# Designing a minibinder against a DUF6194 protein

The target is a DUF6194 domain-containing protein from Actinomycetota.

Target sequence: MTETEILDHLRDLDDVVVQTAGPGDGSPEAAWGDSFATVGAGRSLAERGQPFTTVVTKDYPGFDAVSALSAPGRFRVNVQLDRATFRSSFGFAPREAGSHLDGIDFAESDVLLPHPTYAGQSWACVVLPGERTSDLLRDLVDRAHAAALARLARRAE

Starting binder: MTWFERLKEAIEALKAGRATPEQRRLIRTALGWAHYLPPIAAVEGYSPEEAQRIMEEAAREYLKSQ

Co-folded model of the target and the binder:
């Protein structure tokens, strides 16, 4: 699965806005090239809330730099999981993540991993999705999208 | 000038009633990118607490200006 393919998948989802940070949109230069998927296309940017999926194309030194994303052609898809899916995927709950991250190679491609920074908030990731993870990742993204729609619907009440 | 430095300058201009349309757009956009500020703050050398204070001020001043 290429970066374009995951972005196109996200754009085809109901009520999704995909934003790619770039010149002229007021976004931080350090974020340029990163993409963010939120629900609530009829809402202002500030009201849409957190993304349910992001696509990151570079390292953030001092915060999130363990996946070697600044190397050419590398990207990581990040997806928010529900707690049950997180636990079934990794064998531990999000709240336990801090004791389970040692020894993980976060630069490894085409493997579902807990997010190196946000695993405690039930985030997972895949660097360069390929034959092993592309179908799984589409399913996880679709689930995250459904959960985001449900959260949005509750706020509208 | 770093992105956070531009944001701080825009907030001060908004408080003083002198914000340009560009500075107002920067503040509005910053509020929409709030989920991405921790990594940006780290890259620019701001503590998480300082970044949070800057964003809270941005939200307050933007709402006042509406």
């Amino acid at each position: 699965m290429t970066e374009t393919e995951i972005l196109d998948h996200l754009r085809d989802l109901d009520d999704v806005v995909v934003q790619t940070a770039g010149p002229g949109d007021g976004s931080p230069e350090a974020a340029w090239g990163d993409s963010f998927a939120t629900v609530g296309a009829g809402r202002s940017l500030a009201e849409r809330g957190q993304p349910f999926t992001t696509v990151v194309t570079k390292d953030y030194p001092g915060f999130d730099a363990v996946s070697a994303l600044s190397a050419p052609g590398r990207f990581r898809v990040n997806v928010q999981l529900d707690r049950a899916t997180f636990r079934s995927s990794f064998g531990f709950a999000p709240r336990e993540a801090g004791s389970h991250l040692d020894g993980i190679d976060f630069a490894e491609s085409d493997v579902l991993l807990p997010h190196p920074t946000y695993a405690g908030q039930s985030w997972a990731c895949v660097v360069l999705p390929g034959e092993r993870t592309s179908d799984l990742l589409r399913d996880l993204v679709d689930r995250a999208h459904a959960a985001a729609l449900a959260r949005l619907a509750r706020r509208a009440e | 000038m770093t992105w956070f430095e531009r944001l701080k300058e825009a907030i001060e201009a908004l408080k003083a009633g002198r914000a340009t349309p560009e500075q107002r757009r920067l503040i509005r956009t910053a509020l929409g990118w709030a989920h991405y500020l921790p990594p940006i703050a780290a890259v620019e050398g701001y503590s998480p607490e300082e970044a949070q204070r800057i964003m809270e001020e941005a939200a307050r001043e933007y709402l006042k200006s509406q």

Every structure and binding effect here comes from prediction, not from a laboratory test.

## Candidate 1: W3M/T29L

Q: Binder W3, in helix 1, hydrogen-bonds to the backbone of target G26 and touches S27 and P28. Binder T29, in helix 2, rests on G26. Does W3M/T29L hurt or help binding?

A: It hurts predicted binding, and no reliable complex emerges. Both mutations alter contacts with the same target loop, so either could be responsible.

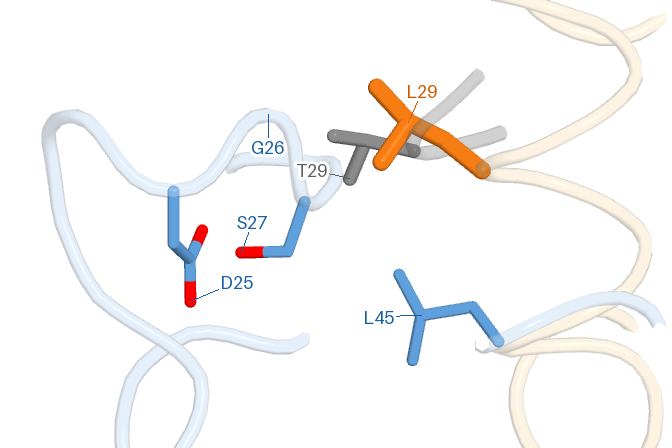
T29L near target G26 and S27, with the old side chain gray, the new one orange and target residues blue. Dashes in these pictures mark polar contacts in a single prediction; some don't hold up in repeat predictions, and the text doesn't count them.

## Candidate 2: L31F/I40L

Q: In binder helix 2, L31 has no steady partner, while I40 meets target P28, A30, A31 and Y60. Does L31F/I40L lose affinity?

A: Yes, predicted affinity falls, and the placement becomes uncertain. Leucine branches differently from isoleucine and may fit poorly, but L31F could also contribute.

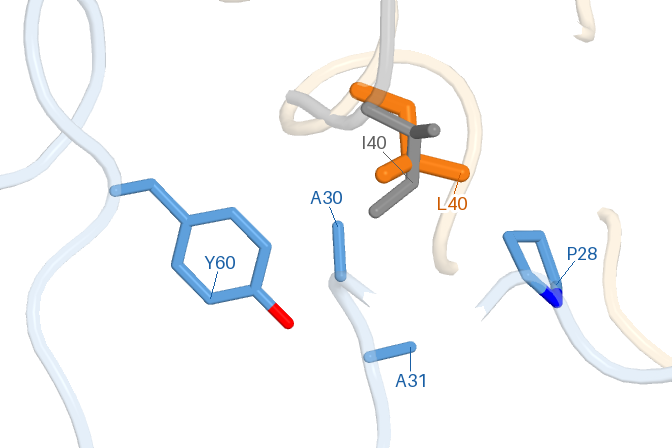
I40L with target P28, A30, A31 and Y60.

## Candidate 3: W3L/Y36W

Q: Binder W3 holds the target's G26 loop, and Y36, in helix 2, lies against target strand residues D34 and F36. Would W3L/Y36W hurt the grip?

A: Yes, the modelled grip weakens, with no dependable binding arrangement. Leucine lacks tryptophan's hydrogen-bond donor, and a larger ring at 36 may crowd the strand; the effects cannot be separated.

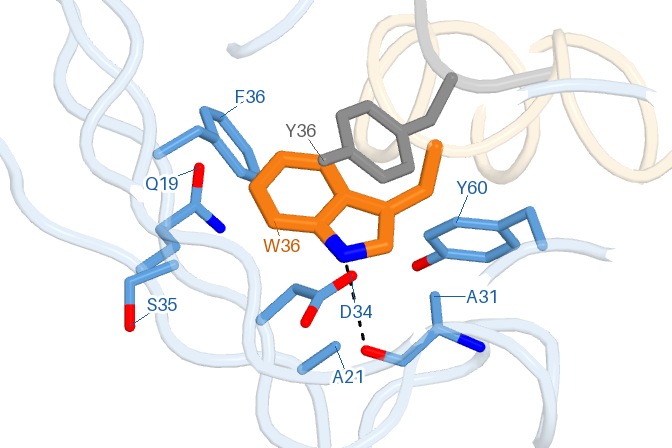
Y36W with target D34, S35 and F36.

## Candidate 4: W3T

Q: Now only binder W3, the partner of target G26, S27 and P28, changes. Does W3T hurt or help?

A: It hurts in the prediction, leaving the binder without a clear placement. Threonine is probably too short to replace the ring's packing and hydrogen bond.

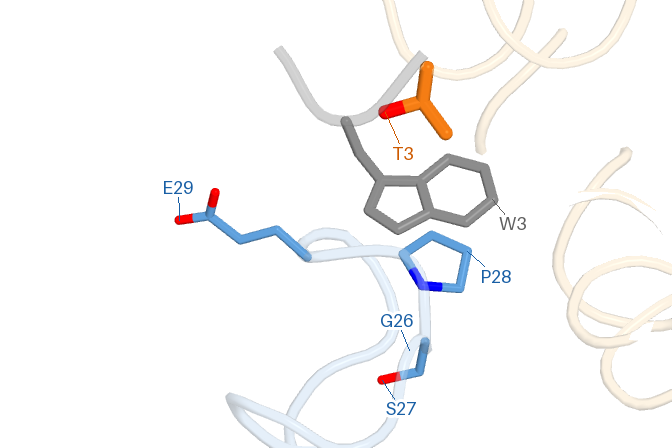
W3T with target G26, S27, P28 and E29.

## Candidate 5: Y36L

Q: Binder Y36 leans on target D34 and F36. Does Y36L lose affinity?

A: No, it gains a great deal of predicted affinity and becomes the incumbent, the design to beat. L36 touches target P28 and F36. Binder W33 adds contacts with P28 and D25, including a hydrogen bond to D25's backbone, while binder T29 leaves G26. A smaller, nonaromatic side chain may let helix 2 settle better.

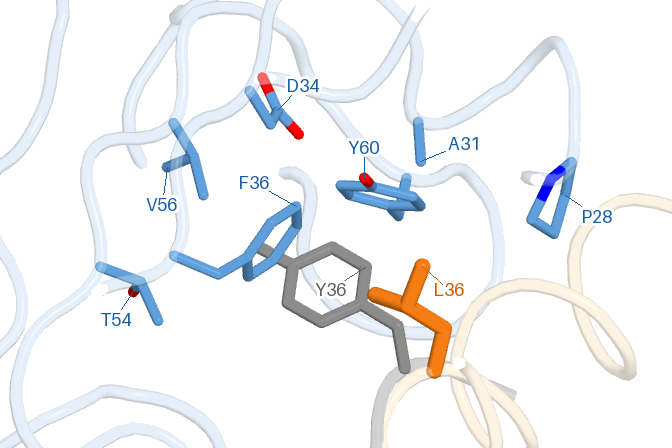
Y36L with target P28, D34 and F36.

## Candidate 6: G32D

Q: Binder G32, in helix 2, only grazes target L45 and A46. Would G32D hurt the grip?

A: Yes, predicted binding weakens sharply. D32 presses on target L45. Binder T29 regains G26 and L36 trades P28 for A31, but W33's hydrogen bond to D25 and binder R6's salt bridge to E29 disappear. A charged side chain beside a leucine probably displaces the helix.

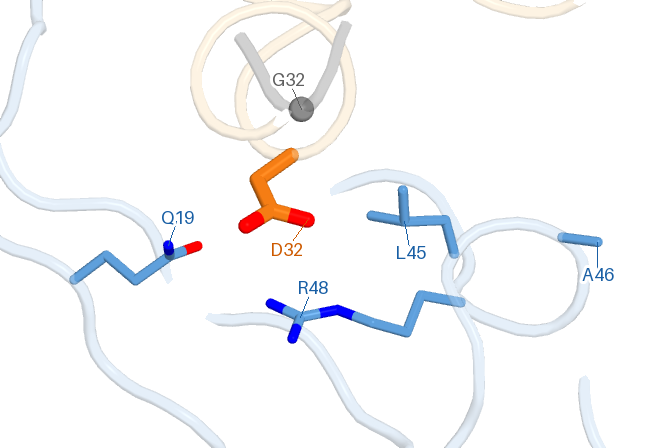
G32D with target Q19, L45, A46 and R48.

## Candidate 7: W33N

Q: Binder W33, in helix 2, touches target Q19, A21, D25, S27, P28, F36 and L45, and hydrogen-bonds to D25's backbone. Does W33N hurt or help?

A: It hurts predicted binding badly, and no convincing complex forms. Asparagine can donate a hydrogen bond but presumably cannot fill the ring's space.

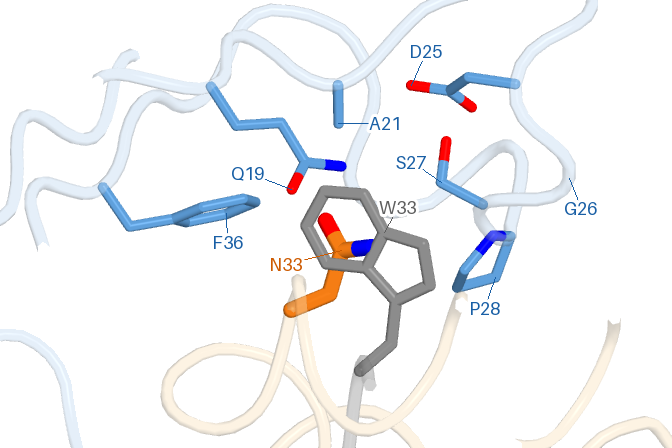
W33N with target Q19, A21, D25 and F36.

## Candidate 8: H35P/I40V

Q: Binder H35, in helix 2, touches target F36 and P51, while I40 meets P28, A30 and Y60. Does H35P/I40V lose affinity?

A: No, predicted affinity rises, and this becomes the incumbent, with Y36L retained. P35 keeps both partners; V40 keeps P28 and A30. Binder G32 gains a backbone hydrogen bond to target Q19, W33 reaches T20, and T29 returns to G26. W33 and L36 leave P28, and the R6 salt bridge goes. Proline may favor a useful backbone shape and valine a closer fit, but neither can be credited alone.

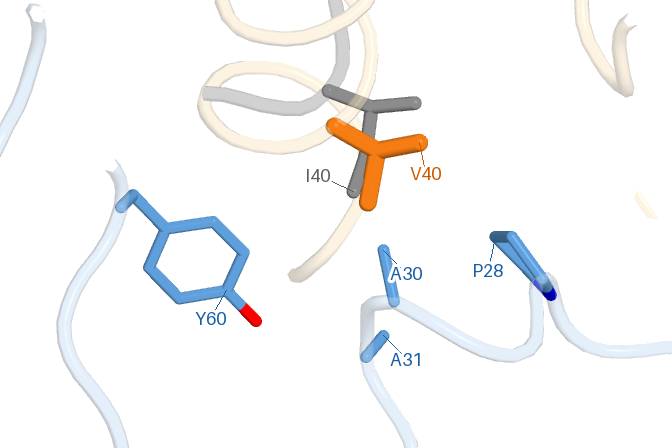
I40V with target P28, A30, A31 and Y60.

## Candidate 9: L31I/W33D

Q: Binder L31 brushes target L45, while W33 spans Q19, T20, A21, D25, S27 and F36. Would L31I/W33D hurt the grip?

A: Yes, the predicted grip is far weaker and the placement unreliable. Replacing the ring with a negative charge near target D25 is the likelier cause, though L31I is untested alone.

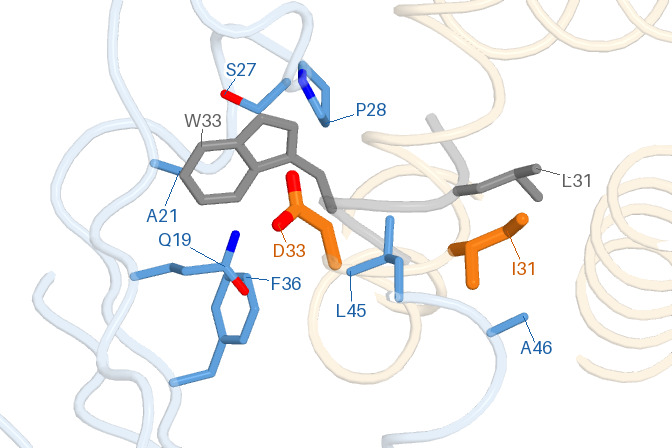
L31I/W33D with target Q19, A21, F36 and L45.

## Candidate 10: V40L

Q: Binder V40 sits against target P28 and A30. Does V40L hurt or help?

A: It hurts greatly in the prediction, with no trustworthy complex. As with candidate 2, this suggests that the site prefers branching next to the backbone, which valine and isoleucine have and leucine lacks.

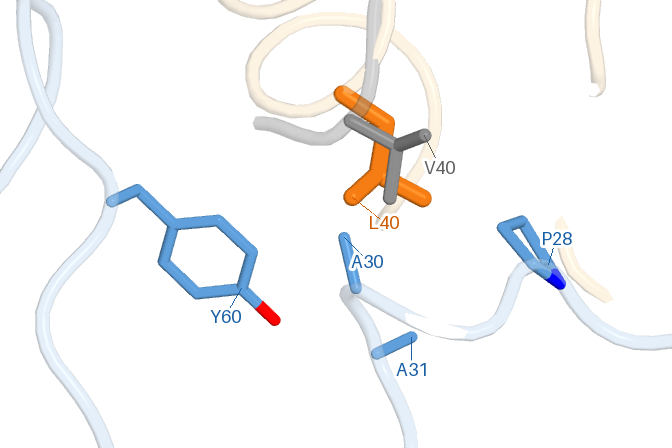
V40L with target P28, A30, A31 and Y60.

## Candidate 11: A34S

Q: Binder A34, in helix 2, has no consistent target contact. Does A34S lose affinity?

A: Yes, predicted affinity drops steeply and the pose becomes uncertain. Contacts do not explain this; serine may destabilize the binder's own helix or packing.

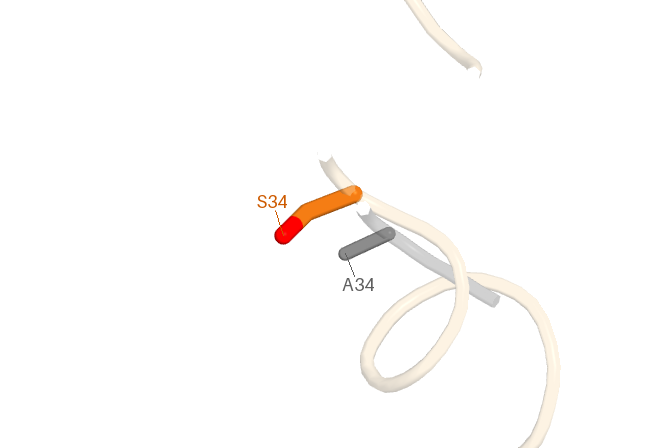
A34S, with no target residue close enough to draw.

## Candidate 12: T29I

Q: Binder T29 rests on target G26. Would T29I hurt the grip?

A: Yes, it is predicted to weaken binding. I29 still touches G26, and binder L36 adds target A31, so lost contacts are not the explanation. A small polar residue may suit this loop better.

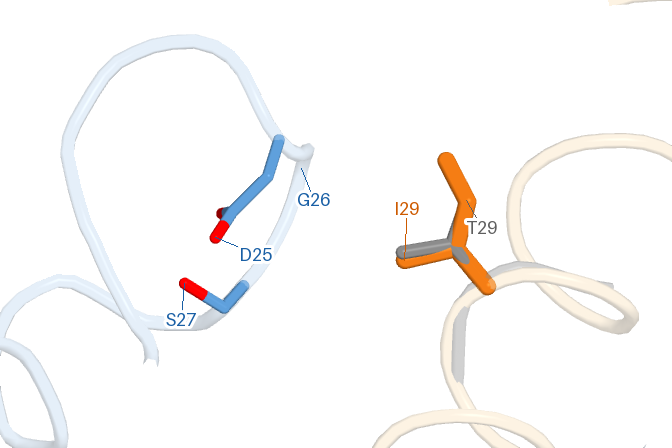
T29I with target D25, G26 and S27.

## Candidate 13: W3L/P39F

Q: Binder W3 engages target G26 and P28, and P39, in helix 2, lies against Y60 and F63. Does W3L/P39F hurt or help?

A: It hurts predicted binding severely, leaving no credible pose. Phenylalanine may be too bulky for proline's place, but losing W3 could also account for the drop.

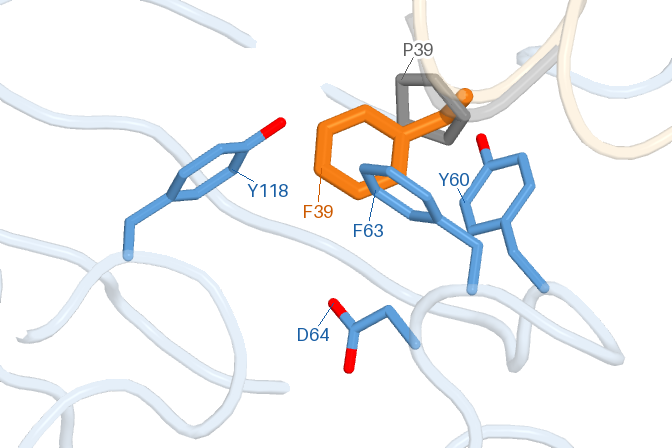
P39F, laid onto the earlier design's pose, with target Y60, F63, D64 and Y118.

## Candidate 14: W33S/P35N

Q: Binder W33 bridges the target's D25 loop and neighboring strands, while P35 touches F36 and P51. Does W33S/P35N lose affinity?

A: Yes, the predicted loss is large, and the binder has no clear placement. Small polar residues probably cannot replace this nonpolar packing. Since W33N alone was so costly, this says little about position 35.

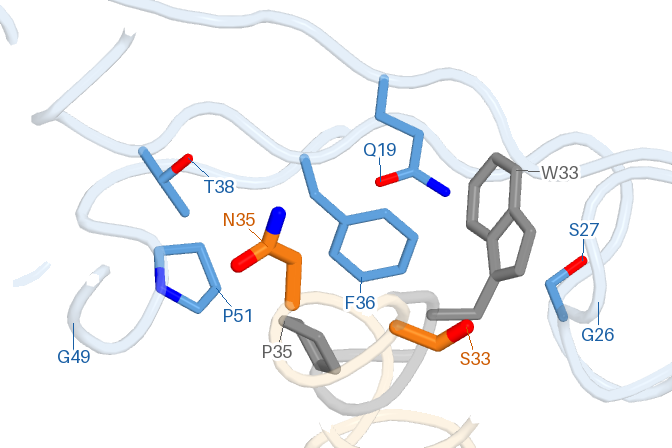
W33S/P35N with target Q19, S27, F36 and P51.

## Candidate 15: A51F

Q: Binder A51, in helix 3, has no regular partner on the target. Would A51F hurt the grip?

A: No, predicted binding holds about steady, and the incumbent stays. F51 finds no lasting contact either, presumably because it lies away from the interface.

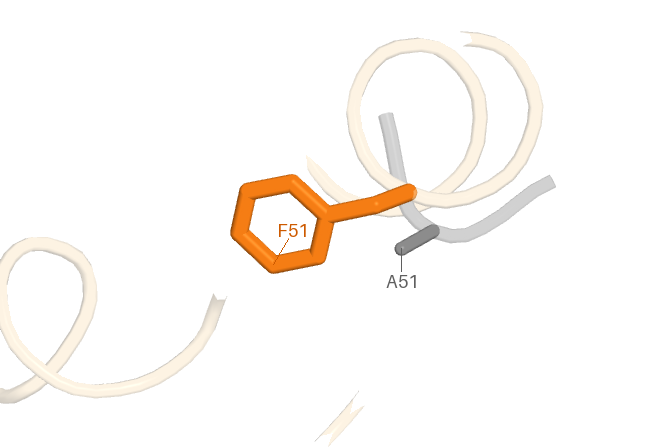
A51F, with no target residue near enough to show.

## Candidate 16: L36F

Q: Binder L36 now touches target D34 and F36. Does L36F hurt or help?

A: It hurts predicted binding heavily, and the complex becomes doubtful. Phenylalanine resembles the original tyrosine without its hydroxyl, suggesting that the ring itself fits poorly here.

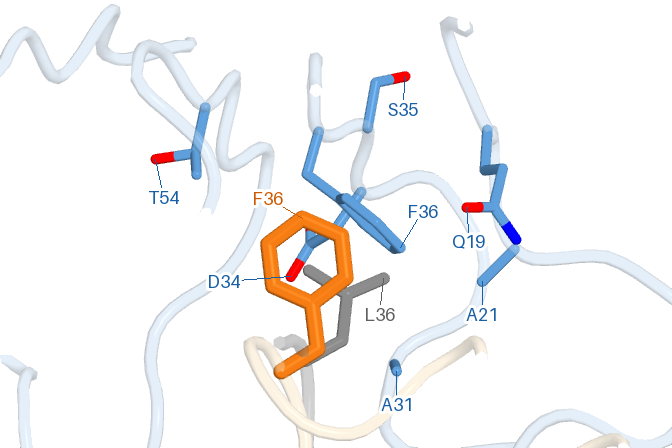
L36F with target A31, D34, S35 and F36.

## What this target wants

The best design is candidate 8, carrying H35P/Y36L/I40V. It is predicted to bind far better than the start, with a confidently modelled interface.

Final binder: MTWFERLKEAIEALKAGRATPEQRRLIRTALGWAPLLPPVAAVEGYSPEEAQRIMEEAAREYLKSQ

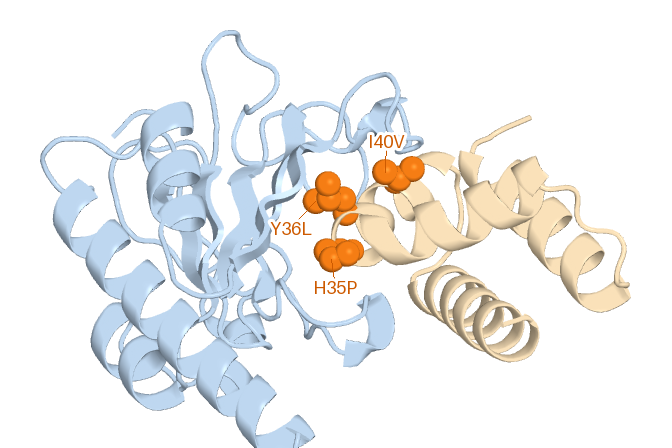
The final complex, with the target pale blue, the binder pale orange and side chains that differ from the start as orange spheres.

The predictions favor tryptophans at binder positions 3 and 33, which combine broad packing with hydrogen bonds to the backbone of the target's D25–G26 loop. Along binder helix 2, they favor threonine at 29, glycine at 32 close to target Q19, and leucine at 36 against target D34 and F36. Proline at 35 and valine at 40 are favored as a pair, meeting target F36 and P51, and P28 and A30, respectively.

Binder L37 also touches target P28, while P39, A42 and V43 cover the aromatic patch formed by target Y60 and F63. None of these binder residues was varied alone, so their preferences remain open.

The predictions argue against shrinking either tryptophan, and against isoleucine at 29, aspartate at 32, aromatic rings at 36 and leucine at 40. They also favor keeping alanine over serine at 34, even though it has no steady contact with the target.